The target is NrdH-redoxin from Mycobacteriales.

Target sequence: MTITVLTQPNCAACRWVTKSLDAEGLPYELRDVRDDPSAEDLLVGIYQRLRPGMHPQTPVTILEDHGIVFGPDIRSRLRELRQASAA

Starting nanobody (VHH), numbered sequentially along the chain: EVQLVESGGGVVQPGRSLRLSCAASGFLIKYVAMHWVRQAPGKGLEWIGNIQDGGTTYYNPSLKSLVTISRDDSTNTLYLQMNSLRAEDTAIYYCAKEKPGSGSSDFRKLLDYWGKGTLVTVSS

Predicted starting complex, target first:
């Protein structure tokens, strides 16, 4: 499973996501939206498509086949995905 | 392994209604945008519509009055309700999964997994 985290500097919620992924032993790529214009465009595009009218915010975590997590609570999503795969 | 299996196709008379199902496995449809696409004999792909991860639906304007997309998150199943069927609705109907994080407006580039399709024939 390929995991990408859209992040920015001084983002406590972003650090919570990476700590959570690290605790699960899951590899991920970080893309800083302040340093990477294509990452910023991606963040805006995701919000425009999936959360229209909301102000784009980091973190956003892209889970290859399993959708997108907005905000810091990746642990709830990972738990639900594990339960679904065990069934 | 992502799998999509359509069902509910068959031969129906004009004016009748039909509901197609798409059973999804290997992912949770509640977290992914899901699409219906059809292909009439000898024609290209025609986008029918989608349902977003939050439940919002969007439809091809030419089909909007005839179709409804829904899903049941508890059974991980996508549905297409079609009403007032016409001969021109004869097609293979596919469900397809959107690739998370795609920025394209072209559904052919958005969709990473497709079912094998279910044939609907509208014939008197």

All structures and binding outcomes here come from computational prediction, and none has been measured.

## Trial 1: Y31W/N50D

The binder's Y31, in CDR1, lies against target R77 and E80 and hydrogen-bonds to E80, while N50 in CDR2 grazes target R49. With Y31W/N50D, predicted binding is reduced, and the starting design remains the baseline.

W31 additionally reaches target H66 and L81, and D50 forms a salt bridge with R49, but binder L28 loses L81. The larger ring may displace its neighbor, although the two replacements cannot be judged separately.

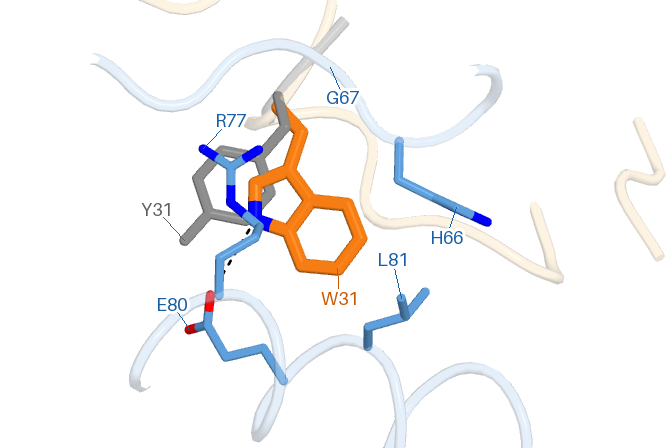
Y31W beside target H66, R77, E80 and L81, with the old side chain gray, the new one orange and target residues blue. Each close-up shows one of several predicted models, with close polar atoms joined by dashes; the discussion ignores those that don't recur across predictions.

## Trial 2: V32T

V32T adds a hydroxyl to a CDR1 side chain that lightly touches target D65, H66 and G67. The replacement is computed to be unfavorable.

T32 holds no stable contact, though binder K97 and Y113 gain interactions with D65. Threonine is close to valine in shape, so polarity is the likely problem.

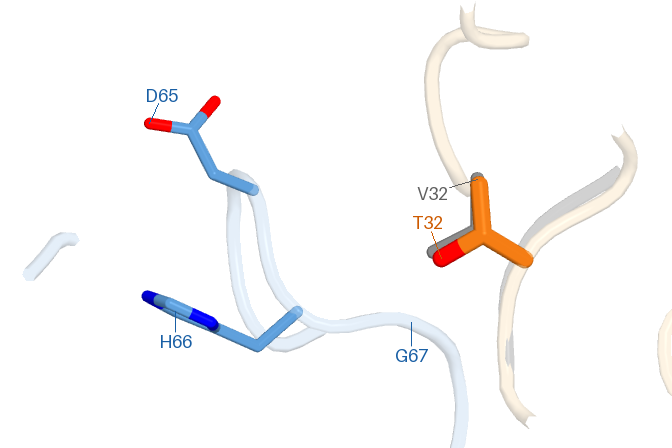
V32T with target D65, H66 and G67.

## Trial 3: G26E/Y31E

Two glutamates enter CDR1, replacing G26, which brushes target H66, and Y31, which rests on target R77 and E80. Predicted binding is sharply reduced.

The variant has no reliable placement on the target. Losing the ring and bringing negative charge near E80 is a plausible cause, but G26E may contribute.

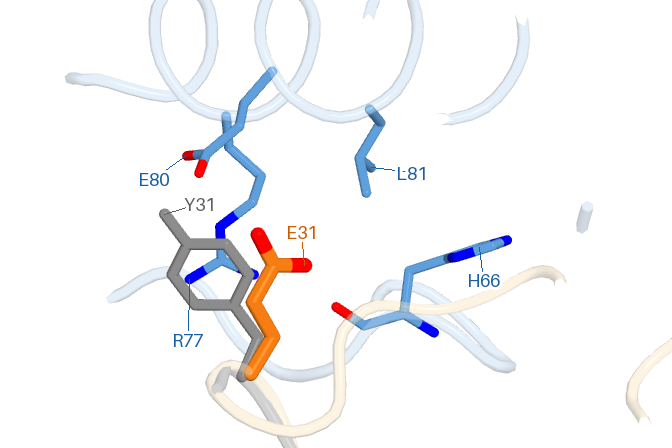
Y31E laid onto the earlier design's pose, near target H66, R77, E80 and L81.

## Trial 4: G54D

G54 in CDR2 has no lasting contact with the target. Aspartate here is predicted to boost binding, and G54D joins the baseline.

D54 only skims target L50 and R51, while binder Q52 gains a hydrogen bond to the backbone of target R49. The acid may complement these arginines, or replacing a flexible glycine may steady the loop.

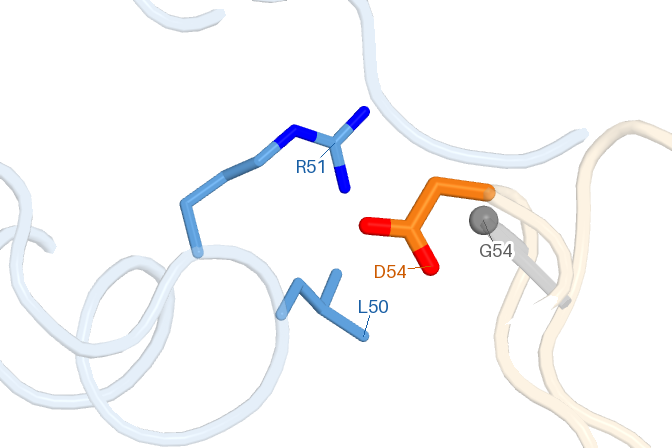
G54D with target L50 and R51.

## Trial 5: K97R

The binder's K97, in CDR3, packs against target D65 and forms a salt bridge with it. K97R underperforms the baseline by a wide margin in silico.

R97 keeps the bridge and bonds to the D65 backbone, and binder D54 now pairs with target R51. However, neither position 97 nor framework V2 packs against D65 any longer, suggesting that the broader guanidinium group fits poorly.

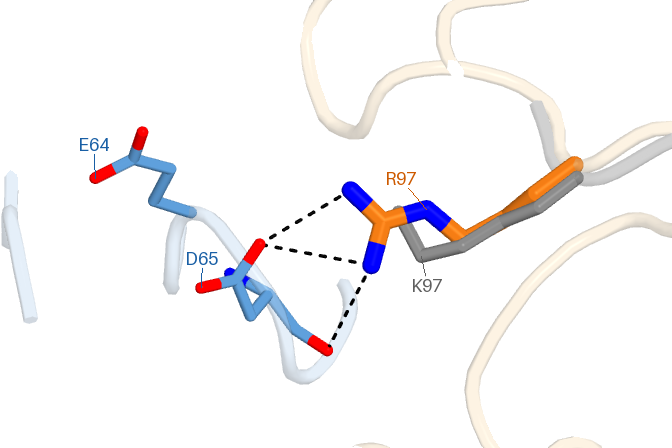
K97R beside target E64 and D65.

## Trial 6: D53P

Proline replaces D53, the CDR2 salt-bridge partner of target R51. This is predicted to diminish binding.

P53 rests on target L50, but the bridge is gone, as are the contacts of binder Q52 and L110 with target R49. The new nonpolar contact probably cannot repay the lost charge pair and a more constrained backbone.

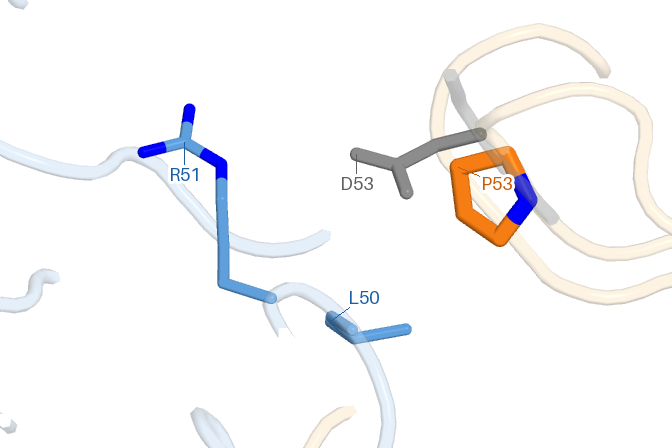
D53P with target L50 and R51.

## Trial 7: P100L/G101W

In CDR3, P100 sits against target E64, G67 and I68, and G101 lightly touches target L42, I46, I62 and I68. Enlarging both with P100L/G101W is computed to be strongly unfavorable.

L100 retains G67 and I68 but not E64, W101 meets L42, and binder L110 leaves target R49. Proline and glycine may set a loop shape that matters more than added hydrophobic surface.

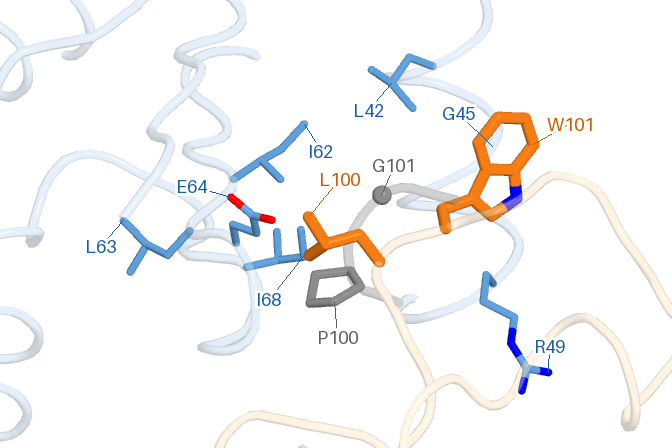
P100L/G101W among target L42, R49, I62, E64 and I68.

## Trial 8: L28Y

L28 in CDR1 lies along a target helix, touching E80, L81 and A84. With tyrosine in its place, predicted binding is reduced.

Y28 keeps E80 and A84 but misses L81. A flat ring seems less able than branched leucine to settle into this surface.

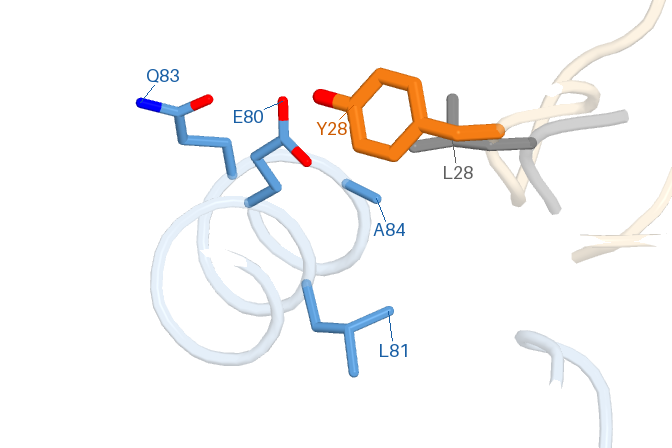
L28Y against target E80, L81 and A84.

## Trial 9: A33V/N50L

A33 in CDR1 makes no persistent contact, and N50 in CDR2 just reaches target R49. A33V/N50L outperforms the baseline in silico, and both replacements are carried forward with G54D.

The new side chains brush R49, with V33 also near target L50. Binder Q52 now packs against that leucine, while binder L110 loosens from R49. The added nonpolar bulk may support CDR2, though neither replacement can be credited alone.

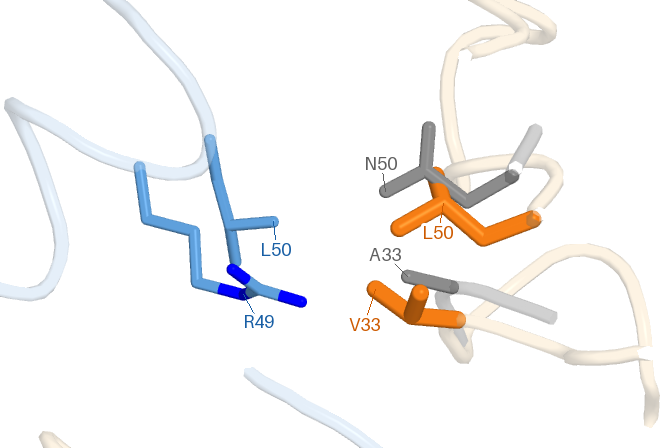
A33V/N50L near target R49 and L50.

## Trial 10: Y31H/E98D

This pair shrinks binder Y31, which sits on target R77 and E80, and E98 in CDR3, which forms a salt bridge with target R49. It is predicted to diminish binding greatly.

H31 packs against and hydrogen-bonds to both R77 and E80, and D98 keeps the bridge. Elsewhere, binder L28 loses E80 and L81, and P100 trades target G67 for E64. The cost may lie in this disturbed packing.

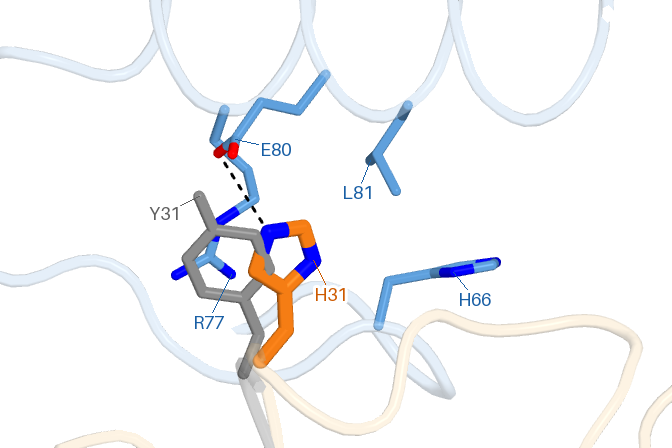
Y31H with target H66, R77, E80 and L81.

## Trial 11: D53E

D53E lengthens the binder acid paired with target R51 by one carbon. The variant underperforms in silico.

The salt bridge survives, but binder Q52 loses its hydrogen bond to the target R49 backbone, as it does with D53P. Aspartate may supply both the charge and the geometry this loop needs.

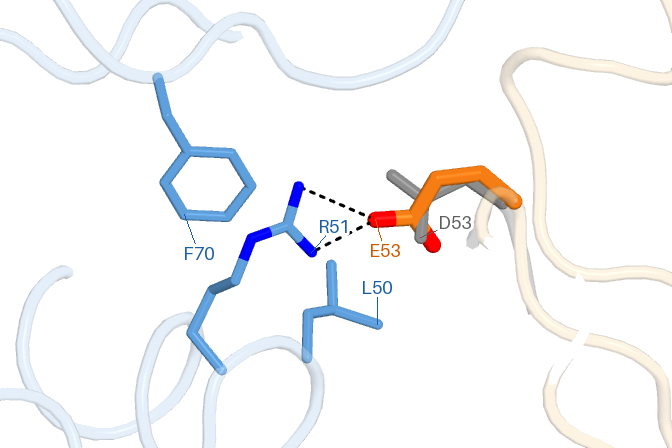
D53E near target L50, R51 and F70.

## Trial 12: L28N

Asparagine replaces binder L28, which contacts target E80, L81 and A84. Predicted binding is greatly reduced.

No dependable bound arrangement emerges, so new contacts cannot be assigned. Together with L28Y, this suggests that the helix needs a partner with leucine's shape and nonpolar character.

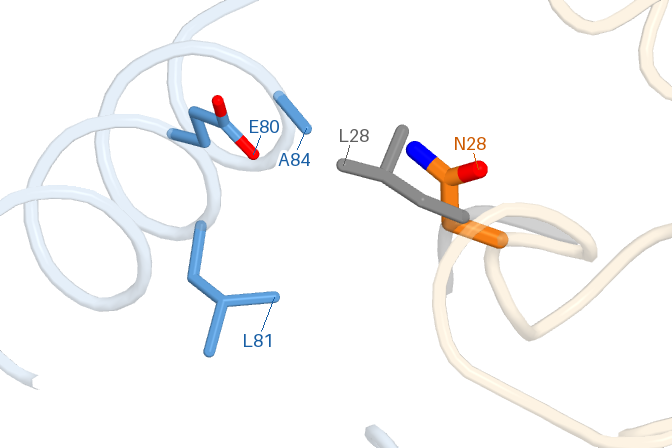
L28N with target E80, L81 and A84.

## Trial 13: F27W/Y113W

Tryptophans replace F27 in CDR1, which grazes target D65 and H66, and Y113 in CDR3, which leans on D65 in the current baseline. The pair is computed to be highly unfavorable.

W27 stays marginal and W113 loses steady contact. These small changes hardly explain so large an effect, though the bulkier rings may strain the binder's own packing.

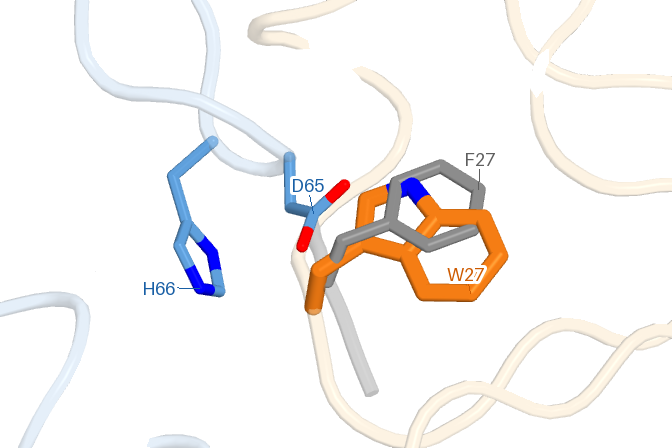
F27W near target D65 and H66.

## Trial 14: Y113N

Y113N swaps the binder ring lying against target D65 for a small amide. Predicted binding is essentially unchanged, and the baseline keeps tyrosine.

N113 makes only glancing contact with D65. That packing appears dispensable, so its loss alone is unlikely to explain trial 13.

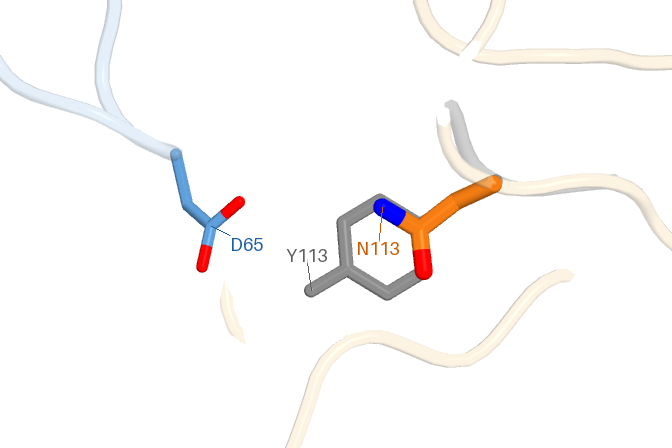
Y113N beside target D65.

## Trial 15: S102A

S102A removes a hydroxyl from a CDR3 residue with no stable target contact. Predicted binding is improved, and the replacement enters the baseline.

A102 also stays clear of the target, so contacts do not explain the gain. An effect on loop conformation is possible.

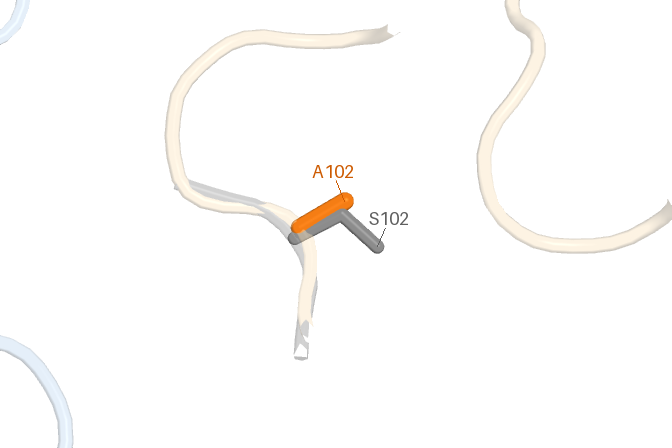
S102A, with no target residue close enough to draw.

## Trial 16: Y31F/V33L

Binder Y31 packs against target R77 and E80, hydrogen-bonding to the latter, while V33 skims target R49 and L50. In silico, Y31F/V33L underperforms the baseline.

F31 adds target L81 but lacks the hydrogen bond, and binder L28 loses E80. L33 takes over from binder Q52 in packing against target L50. Either the missing hydroxyl or crowding of Q52 could be responsible.

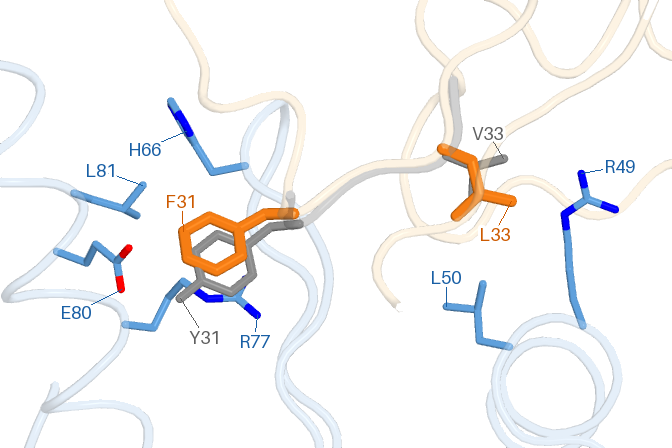
Y31F/V33L with target R49, L50, R77, E80 and L81.

## Trial 17: P100H

Binder P100 rests on the target strand at G67 and I68. Histidine here is predicted to diminish binding severely.

H100 touches target I62, E64 and I68 but gives up G67, and binder Q52 loses its hydrogen bond to target R49. As in trial 7, compact, rigid proline may be what seats CDR3.

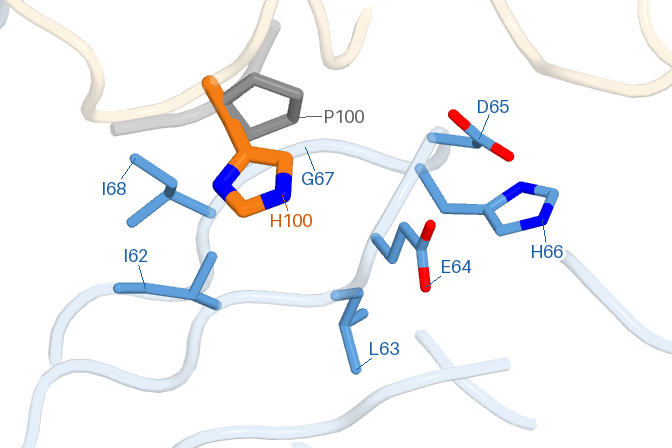
P100H among target I62, E64, G67 and I68.

## Trial 18: E98W/Y113H

In CDR3, E98 pairs with target R49 and Y113 lies against target D65. E98W/Y113H is computed to be very unfavorable.

The binder cannot be placed with confidence. Since position 113 tolerates asparagine, trading the E98 salt bridge for a bulky ring is the likelier cause, though it is not tested alone.

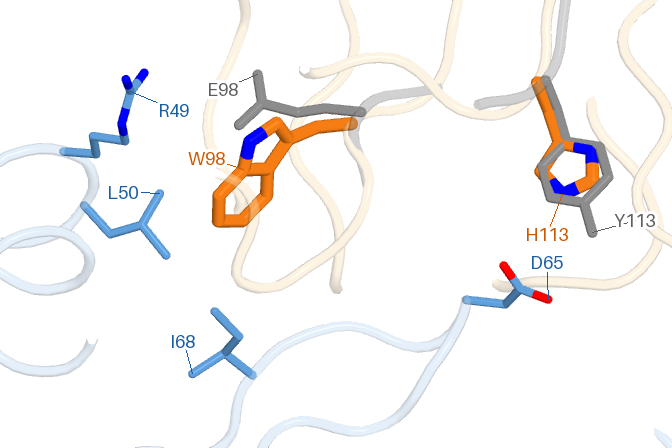
E98W/Y113H with target R49, L50, D65 and I68.

## Trial 19: L110E

L110E puts an acid at a CDR3 position in faint contact with target R49. Predicted binding is reduced.

E110 forms no salt bridge or other steady contact. Binder V32 loses target H66, and P100 shifts from target G67 and I68 to I62, suggesting that leucine helps hold the loops in position.

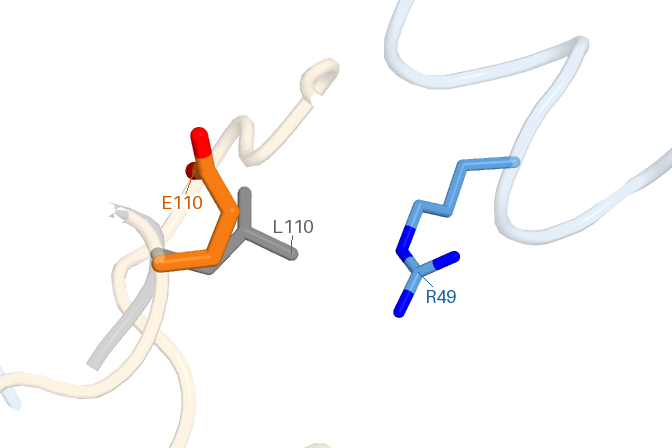
L110E near target R49.

## Final design

The best design is G54D/A33V/N50L/S102A. Its predicted binding is greatly improved over the start, and its interface is modelled with confidence.

Final sequence: EVQLVESGGGVVQPGRSLRLSCAASGFLIKYVVMHWVRQAPGKGLEWIGLIQDDGTTYYNPSLKSLVTISRDDSTNTLYLQMNSLRAEDTAIYYCAKEKPGAGSSDFRKLLDYWGKGTLVTVSS

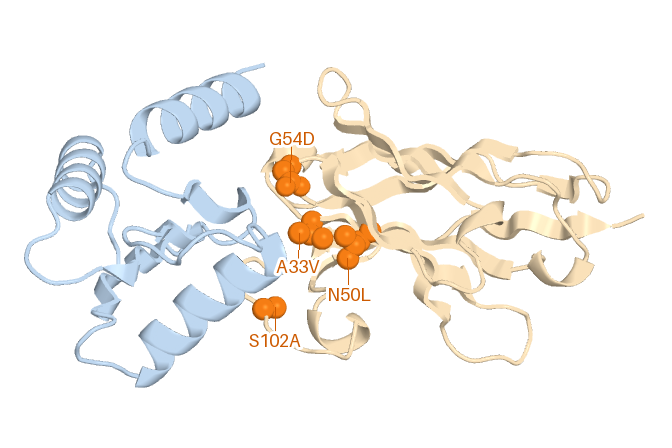
The final complex, with the target pale blue, the binder pale orange and side chains that differ from the start as orange spheres.

## What this target wants from a binder

Along the target helix spanning R77 to A84, the predictions favor a branched hydrophobic leucine at binder position 28 and a hydrogen-bonding tyrosine at 31, with K30 pairing with target E80. Around target D65 to I68, they favor lysine at 97, nonpolar valine at 32 and proline at 100.

Target R49 and R51 are met by acids, binder E98 and the short D53, while binder Q52 bonds to the R49 backbone and rests on target L50. The predicted gains come from the margins of these contacts: aspartate at 54, valine at 33 together with leucine at 50, and alanine at 102. Position 113 accepts a smaller amide.

The predictions disfavor bulkier side chains at 28, 97 and 100, polar replacements at 28, 32 and 110, and lengthening or removing the acid at 53. Keeping or adding a salt bridge is not enough when neighboring packing or hydrogen bonds are lost.